Interviewer: The target is an OmpH family outer membrane protein from a Saprospiraceae bacterium: MKHLFMVFFLFFIGFTMNGQKNITFINQQVENLEIQLVKKGEHLKLTTLQLEELSKIFNEKFERVQTVLAKYSVKSEVSKEMTKIEDEFTPKVESILTFNQRLALHNERKKPVKSSLE

The starting binder is a nanobody: QVQLVESGGGLVQAGGSLRLSCAASGNIHPVRTMGWYRQTPGSQRELVATILLLPGPGAGNTNYVDSVKGRFTISGDNAKNTVYLQMSSLKPEDTAVYYCNLRQIVVEEIKRYDYWGQGTQVTVSS

Predicted complex (target, then binder):
Amino acid sequence: MKHLFMVFFLFFIGFTMNGQKNITFINQQVENLEIQLVKKGEHLKLTTLQLEELSKIFNEKFERVQTVLAKYSVKSEVSKEMTKIEDEFTPKVESILTFNQRLALHNERKKPVKSSLE
Amino acid sequence: QVQLVESGGGLVQAGGSLRLSCAASGNIHPVRTMGWYRQTPGSQRELVATILLLPGPGAGNTNYVDSVKGRFTISGDNAKNTVYLQMSSLKPEDTAVYYCNLRQIVVEEIKRYDYWGQGTQVTVSS
């Protein structure tokens, strides 16, 4: 019990420091997704179960983004790697959405999208 | 508890301008979406414009419905928890009650909070 508590304590301290940036990133991703959905109708908003699954998905995405930012400093290389991350994570996000939610996002994909690192 | 107070509505001639304000108070999450919806009698509320507000300096992401792009501009004052809608080139079809909205999805709680103002009338005469 004491050994397990010490491990959890160090783990919680690390999560608290990273969790602030992680939580801000996750909230930003979830808020952006929700607004793209509700632009097409309030009934398309995320469910509680979807919020839970998205939190896990966006946490994984956060870790991948941090790895890219730690490894690359050239703008074009960072942009390329961010595109790979988006390509990997878009299907993961869409897999938890309903058909009508995915249809709403499909219309948004037709608009020109600049790289977030441009 | 979050309260929203809209202001700035009124009567204006077609082609004119109005600026709406919405001040938020209460337990506001650092990551939230604020914006404006509008409604005419017998219709559902329509999203007009939103802005994503984040901790720190700078403007958040904005979104507009197509019918107002180029005419309306949403902006925010993060320190005052206030958003503004600058409406220009107003048309009679912009006539509606405009509602301020604050949405905050608190992922650490897995909860959504959704707050609405009481609305402000905008009337655009031809």
């Amino acid at each position: 019990m004491k050994h397990l508590f010490m491990v959890f304590f160090l783990f919680f301290i690390g999560f608290t420091m990273n969790g602030q940036k992680n939580i801000t990133f996750i909230n930003q991703q979830v808020e952006n997704l929700e607004i793209q959905l509700v632009k097409k109708g309030e009934h398309l908003k995320l469910t509680t179960l979807q919020l839970e699954e998205l939190s896990k998905i966006f946490n994984e995405k956060f870790e991948r983004v941090q790895t890219v930012l730690a490894k690359y400093s050239v703008k074009s290389e960072v942009s390329k790697e961010m595109t790979k991350i988006e390509d990997e994570f878009t299907p993961k996000v869409e897999s938890i959405l309903t058909f009508n939610q995915r249809l709403a996002l499909h219309n948004e994909r037709k608009k020109p999208v600049k790289s977030s690192l441009e | 508890q979050v309260q929203l107070v809209e202001s700035g509505g009124g009567l204006v001639q077609a082609g004119g301008s109005l600026r709406l304000s919405c001040a938020a108070s209460g337990n506001i999450h650092p990551v939230r979406t604020m914006g404006w919806y509008r409604q005419t009698p017998g219709s559902q509320r329509e999203l007009v414009a939103t802005i994503l507000l984040l901790p720190g300096p700078g403007a958040g992401n904005t979104n507009y419905v197509d019918s107002v792009k180029g005419r309306f501009t949403i902006s925010g004052d993060n320190a005052k928890n206030t958003v503004y809608l600058q409406m220009s080139s107003l048309k009679p079809e912009d006539t509606a009650v405009y509602y301020c909205n604050l949405r905050q999805i608190v992922v650490e709680e897995i909860k959504r909070y959704d707050y609405w103002g009481q609305g402000t009338q905008v009337t655009v005469s031809s």

Where does it sit?

Designer: On a mostly helical surface. Numbering each chain sequentially, CDR1 and CDR2 meet target Thr24 to Ile35, while CDR3 reaches across target Val30, Glu34 and Leu51. All structures and binding outcomes here are predictions, with no measurements behind them.

Interviewer: The first trial is V31N+L54Q+P55N, in CDR1 and CDR2. What happens?

Designer: Predicted binding is improved, making this the working design. Binder Asn31 keeps valine's contact with target Asn27 but loses Thr24. Gln54 and the backbone of Asn55 add hydrogen bonds to target Gln28, so polar groups may suit this edge.

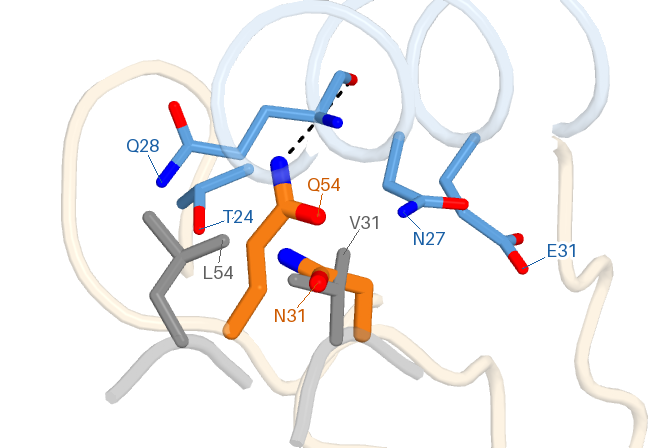
V31N and L54Q near target Asn27 and Gln28, with old side chains gray, new ones orange and target residues blue. The close-ups each come from a single predicted structure, whose polar contacts are dashed; the discussion ignores those that don't recur across predictions.

Interviewer: What about L52H+N55H+R112V?

Designer: Predicted binding is sharply reduced, and no reliable pose emerges. Binder Leu52 had packed against target Glu31, Asn32 and Ile35, while Arg112 formed a salt bridge with target Glu34. Valine cannot replace that charge, though any of the mutations could be responsible.

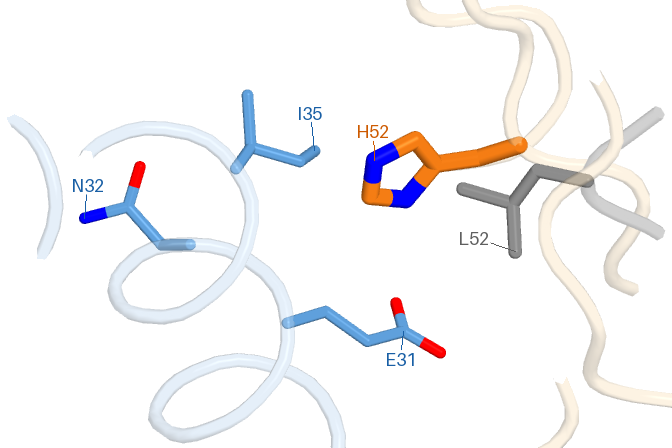
L52H beside target Glu31, Asn32 and Ile35.

Interviewer: And P57G+E108I+I110P?

Designer: That is computed to be strongly unfavorable. Binder Pro110 still touches target Leu51 and Glu52, but Ile108 lacks glutamate's hydrogen bond to target Asn27, and the pose moves. Exchanging prolines may also disturb both loops.

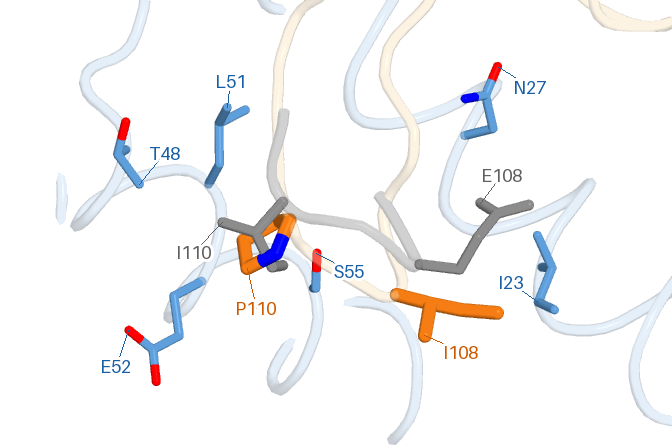
I110P and E108I with target Ile23, Asn27, Leu51 and Glu52.

Interviewer: How does N31S+L52G+E108T fare?

Designer: The modelled interaction gets weaker. Binder Ser31 gains a hydrogen bond to target Glu31, but Thr108 loses the one to Asn27. Glycine has no side chain to replace Leu52's packing, which may explain the shifted pose.

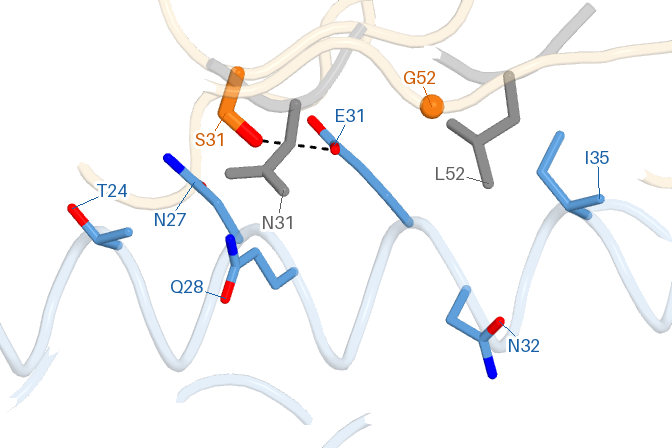
N31S and L52G near target Glu31, Asn32 and Ile35.

Interviewer: What does I105M+I110N do in CDR3?

Designer: It reduces predicted binding. Binder Ile105 had nestled among target Val30, Glu31, Glu34 and Leu51; in the altered pose, methionine meets only Asn27. Polar Asn110 loses hold of target Leu51 and Glu52, suggesting this patch prefers hydrophobic partners.

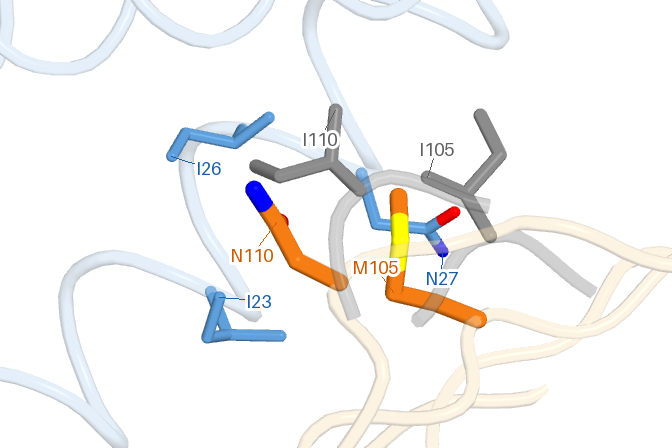
I105M and I110N near target Ile23, Ile26 and Asn27, with the old binder overlaid on the new pose.

Interviewer: And N31K+T50D+R112W?

Designer: The modelled interaction gets much weaker, with no dependable placement. Tryptophan cannot form binder Arg112's salt bridge to target Glu34, and Asp50 would put a charge near hydrophobic target Ile35. Either could be costly.

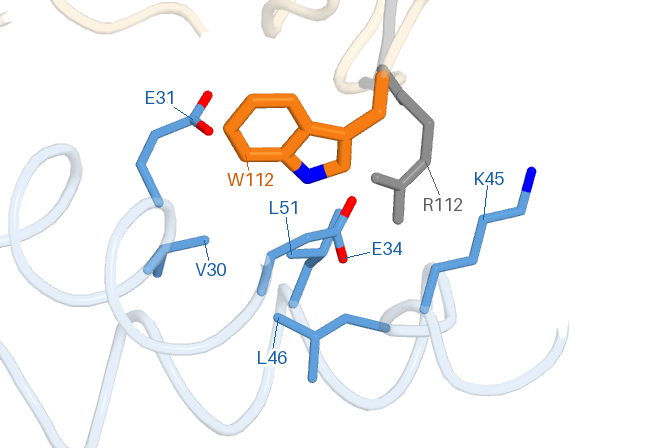
R112W overlaid on the earlier pose, near target Glu34, Lys45 and Leu46.

Interviewer: What comes of Q54Y+P57A+E108T?

Designer: A large drop in predicted binding. Binder Tyr54 rests on target Gln28 without glutamine's hydrogen bond, and Thr108 no longer bonds to target Asn27. The pose shifts, perhaps for want of those polar links.

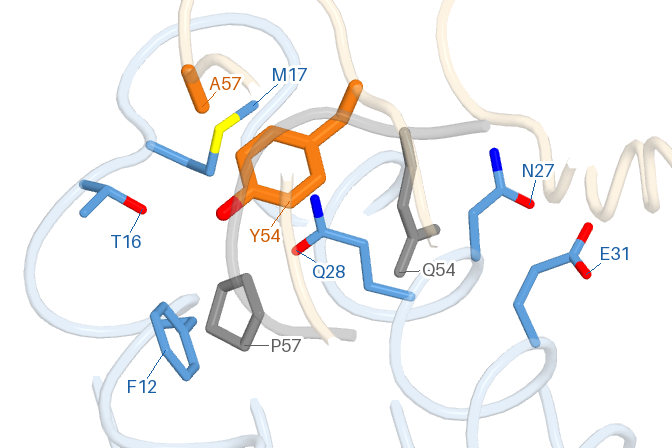
Q54Y and P57A near target Asn27, Gln28 and Glu31.

Interviewer: How about G58S+I110R?

Designer: It is computed to be very unfavorable. Binder Arg110 forms a salt bridge with target Glu52 but gives up Leu51, while Ser58 makes no lasting contact and the pose changes. The charge pair seems a poor trade for hydrophobic packing.

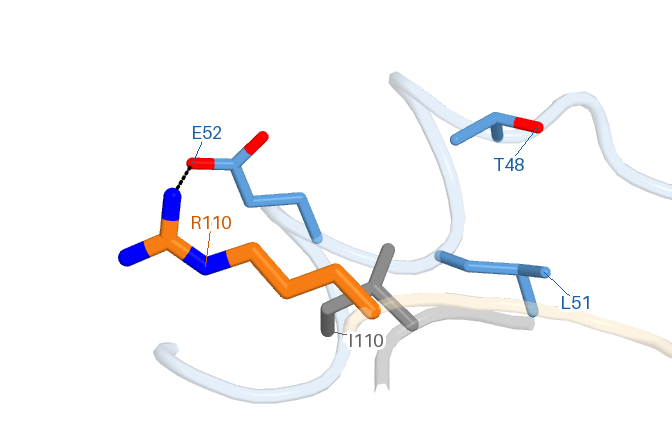
I110R beside target Thr48, Leu51 and Glu52.

Interviewer: And I51L+L52V+P57V, all in CDR2?

Designer: Predicted binding is greatly reduced. Binder Val52 only grazes target Ile35, apparently too short to fill leucine's place. Neither Leu51 nor Val57 on the binder holds a contact, and the hydrogen bonds to target Gln28 disappear.

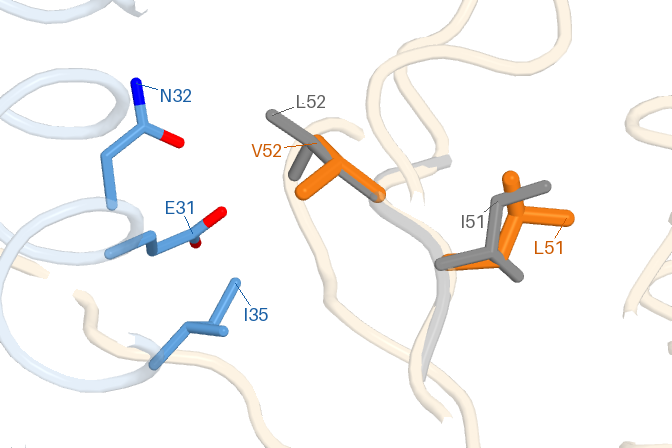
L52V and I51L near target Glu31, Asn32 and Ile35, with the old binder overlaid on the new pose.

Interviewer: What does G58H+I110L give?

Designer: A weaker modelled interaction. Binder Leu110 preserves isoleucine's contacts, and His58 adds a hydrogen bond to target Gln29, although Gln54 loses its bond to target Gln28. The contacts offer no clear explanation.

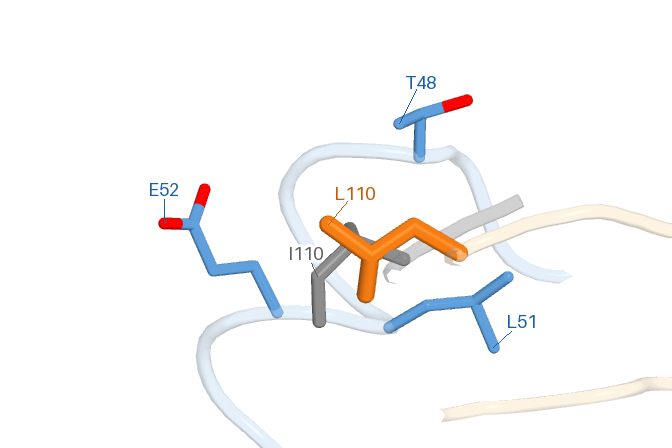
I110L against target Thr48, Leu51 and Glu52.

Interviewer: And N31V+Q54F?

Designer: The pair is computed to be unfavorable. Binder Val31 touches more of the helix, but Phe54 only brushes target Gln28. The pose moves and Asn55's backbone bond goes too, so added hydrophobicity apparently does not compensate.

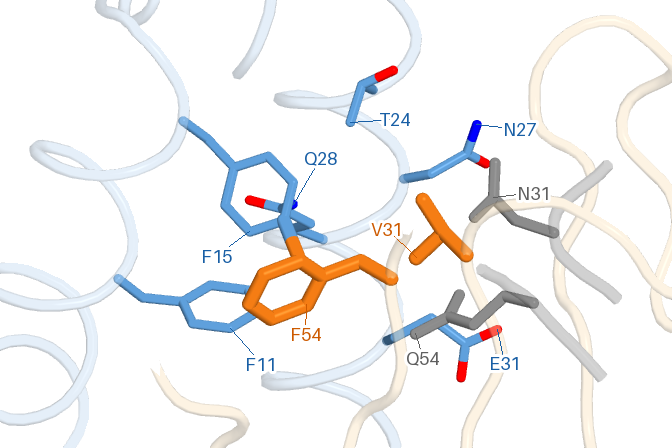
N31V and Q54F near target Thr24, Asn27 and Gln28.

Interviewer: What happens with G58Y+I105Y?

Designer: Predicted binding falls steeply. Both tyrosines add hydrogen bonds, Tyr58 to target Gln29 and Tyr105 to target Ser55 and the Leu51 backbone. However, position 105 leaves target Glu34 and binder Val107 leaves target Val30, so the bulky ring may disrupt the fit.

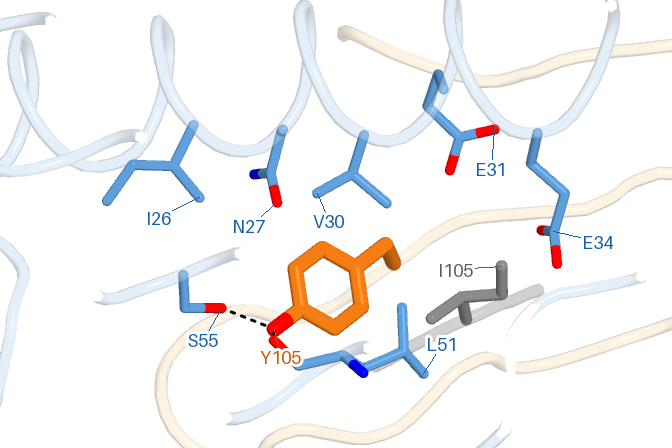
I105Y among target Val30, Glu31, Leu51 and Ser55.

Interviewer: How does H29R+T33Q fare in CDR1?

Designer: The modelled interaction gets stronger, and this becomes the working design. Binder Arg29 hydrogen-bonds to target Asn27, where histidine simply packed, and Gln33 lies against target Ile35, which threonine hardly reached. Their length probably helps. Binder Ile105 also gains a backbone bond to Asn27 as Glu108's bond lapses.

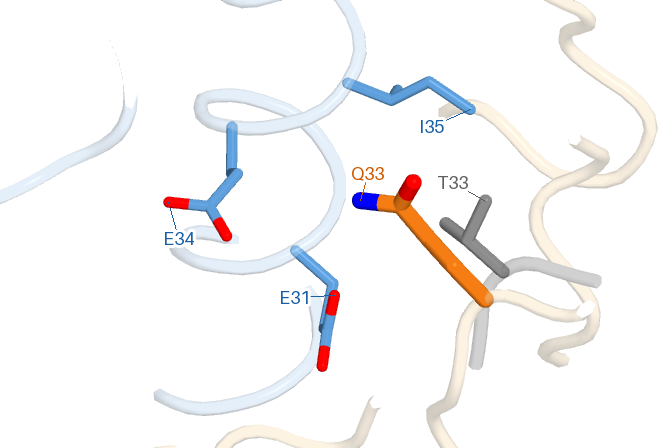
T33Q beside target Glu31, Glu34 and Ile35.

Interviewer: And N31S+G56E+I110V?

Designer: It is computed to be favorable, and all three mutations join the working design. Binder Ser31 trades target Asn27 for Gln28 and Glu31, Val110 retains isoleucine's packing on target Thr48, Leu51 and Glu52, and Glu56 stays peripheral. The hydrogen bonds from binder positions 54 and 55 vanish, so they appear dispensable. The contacts leave the gain largely unexplained.

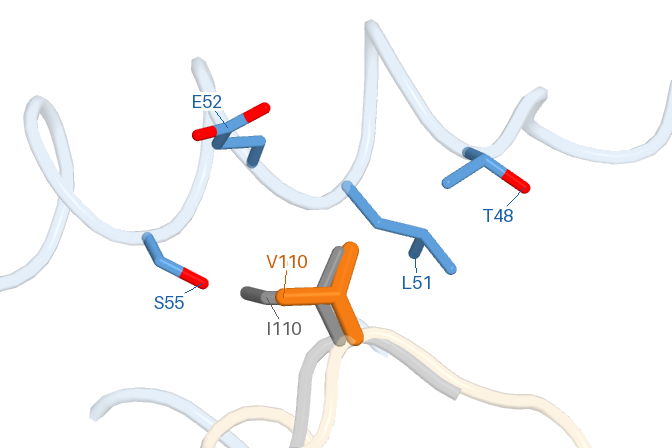
I110V against target Thr48, Leu51 and Glu52.

Interviewer: What about I105L+V110T?

Designer: Predicted binding is heavily reduced, leaving no trustworthy pose. Leucine moves the branch point of binder Ile105, and threonine puts a hydroxyl where Val110 met target Leu51. Shape, polarity or both may matter.

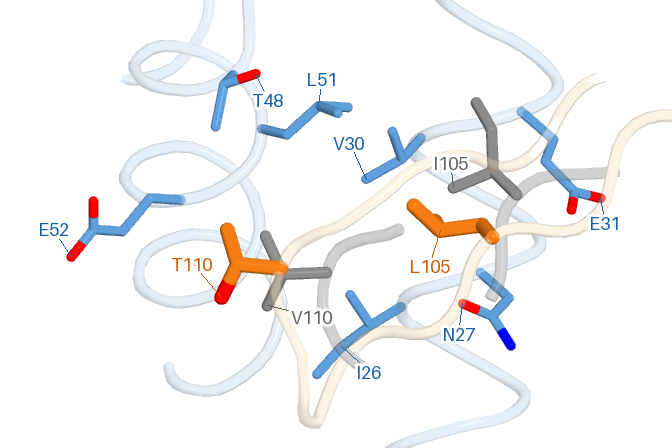
I105L and V110T near target Val30, Glu31 and Leu51.

Interviewer: And Q54M+I105H+V106L?

Designer: The modelled interaction gets far weaker, again without a credible pose. Binder Gln54 and Val106 had only skimmed the target, so suspicion falls on polar His105 facing target Val30 and Leu51, though it is not tested alone.

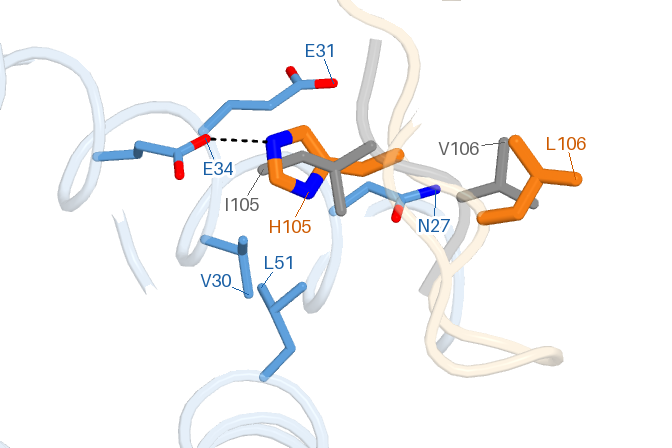
I105H and V106L near target Asn27, Val30 and Leu51.

Interviewer: What does S31A+L52R do?

Designer: It is computed to be highly unfavorable. Binder Arg52 forms a salt bridge with target Glu31 but abandons Asn32 and Ile35, while Ala31 loses most of serine's contact. The binder repositions and Ile105's backbone bond to target Glu31 breaks, losses that plausibly outweigh the charge pair.

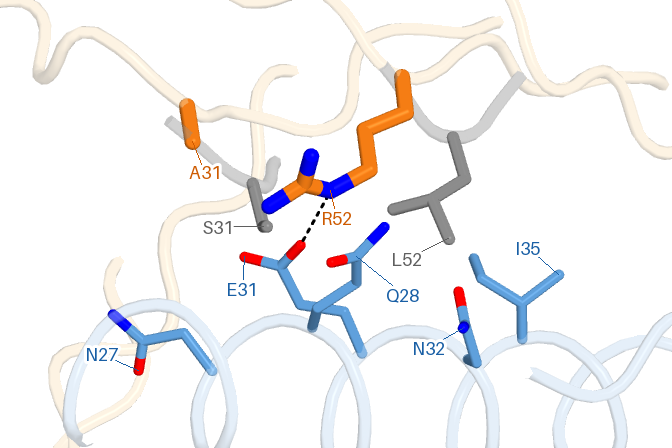
L52R and S31A near target Gln28, Glu31 and Ile35.

Interviewer: And Q54Y+I105V+E108M?

Designer: Predicted binding is much reduced, and the placement is uncertain. Binder Gln54 and Glu108 were making only glancing contact. Val105, a carbon shorter than isoleucine, may underfill the space by target Val30 and Leu51, but the other mutations could contribute.

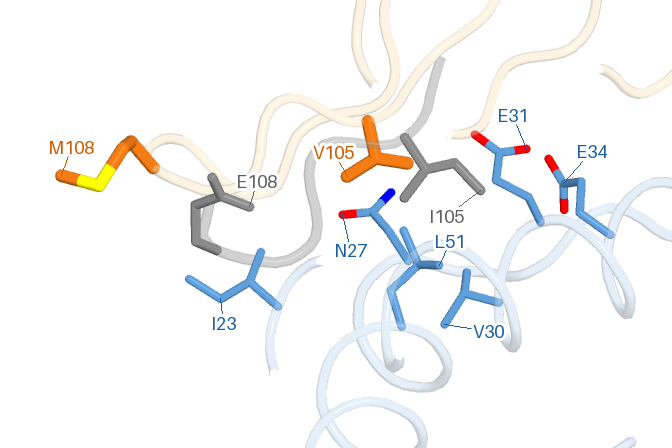
I105V and E108M overlaid on the earlier pose, near target Ile23, Val30 and Leu51.

Interviewer: Which design comes out best overall?

Designer: The one carrying H29R+V31S+T33Q+L54Q+P55N+G56E+I110V. Its predicted binding is greatly improved over the start, with a confidently modelled interface.

Its sequence is: QVQLVESGGGLVQAGGSLRLSCAASGNIRPSRQMGWYRQTPGSQRELVATILLQNEPGAGNTNYVDSVKGRFTISGDNAKNTVYLQMSSLKPEDTAVYYCNLRQIVVEEVKRYDYWGQGTQVTVSS

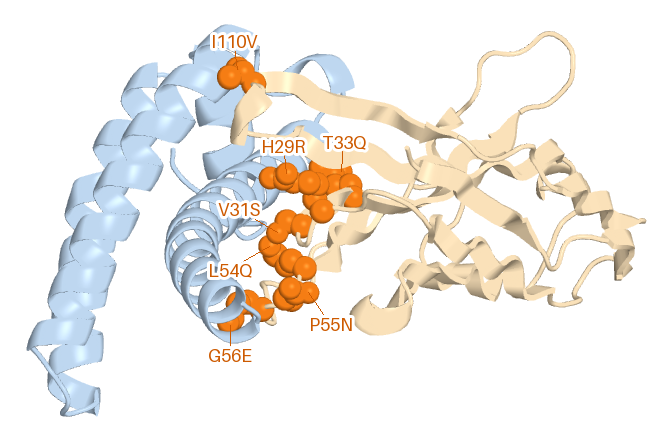
The final complex, with the target pale blue, the binder pale orange and side chains that differ from the start as orange spheres.

Interviewer: What does this target want from a binder?

Designer: The predictions favor a closely fitted hydrophobic core: binder Ile105 against target Val30 and Leu51, Val107 against target Ile26 and Val30, valine or isoleucine at 110 on target Leu51, and Leu52 on target Ile35. The backbone of CDR3 bonds to target Asn27 and Glu31, while binder Arg103 and Arg112 pair with target Glu42 and Glu34. In CDR1, they favor long polar side chains at 29 and 33, with small Ser31 between them.

They argue against replacing Leu52, Ile105 or Arg112, against polar residues at 110 or aromatic ones at 54, and against giving up packing for a salt bridge. Since every trial combines mutations, each individual preference remains an inference.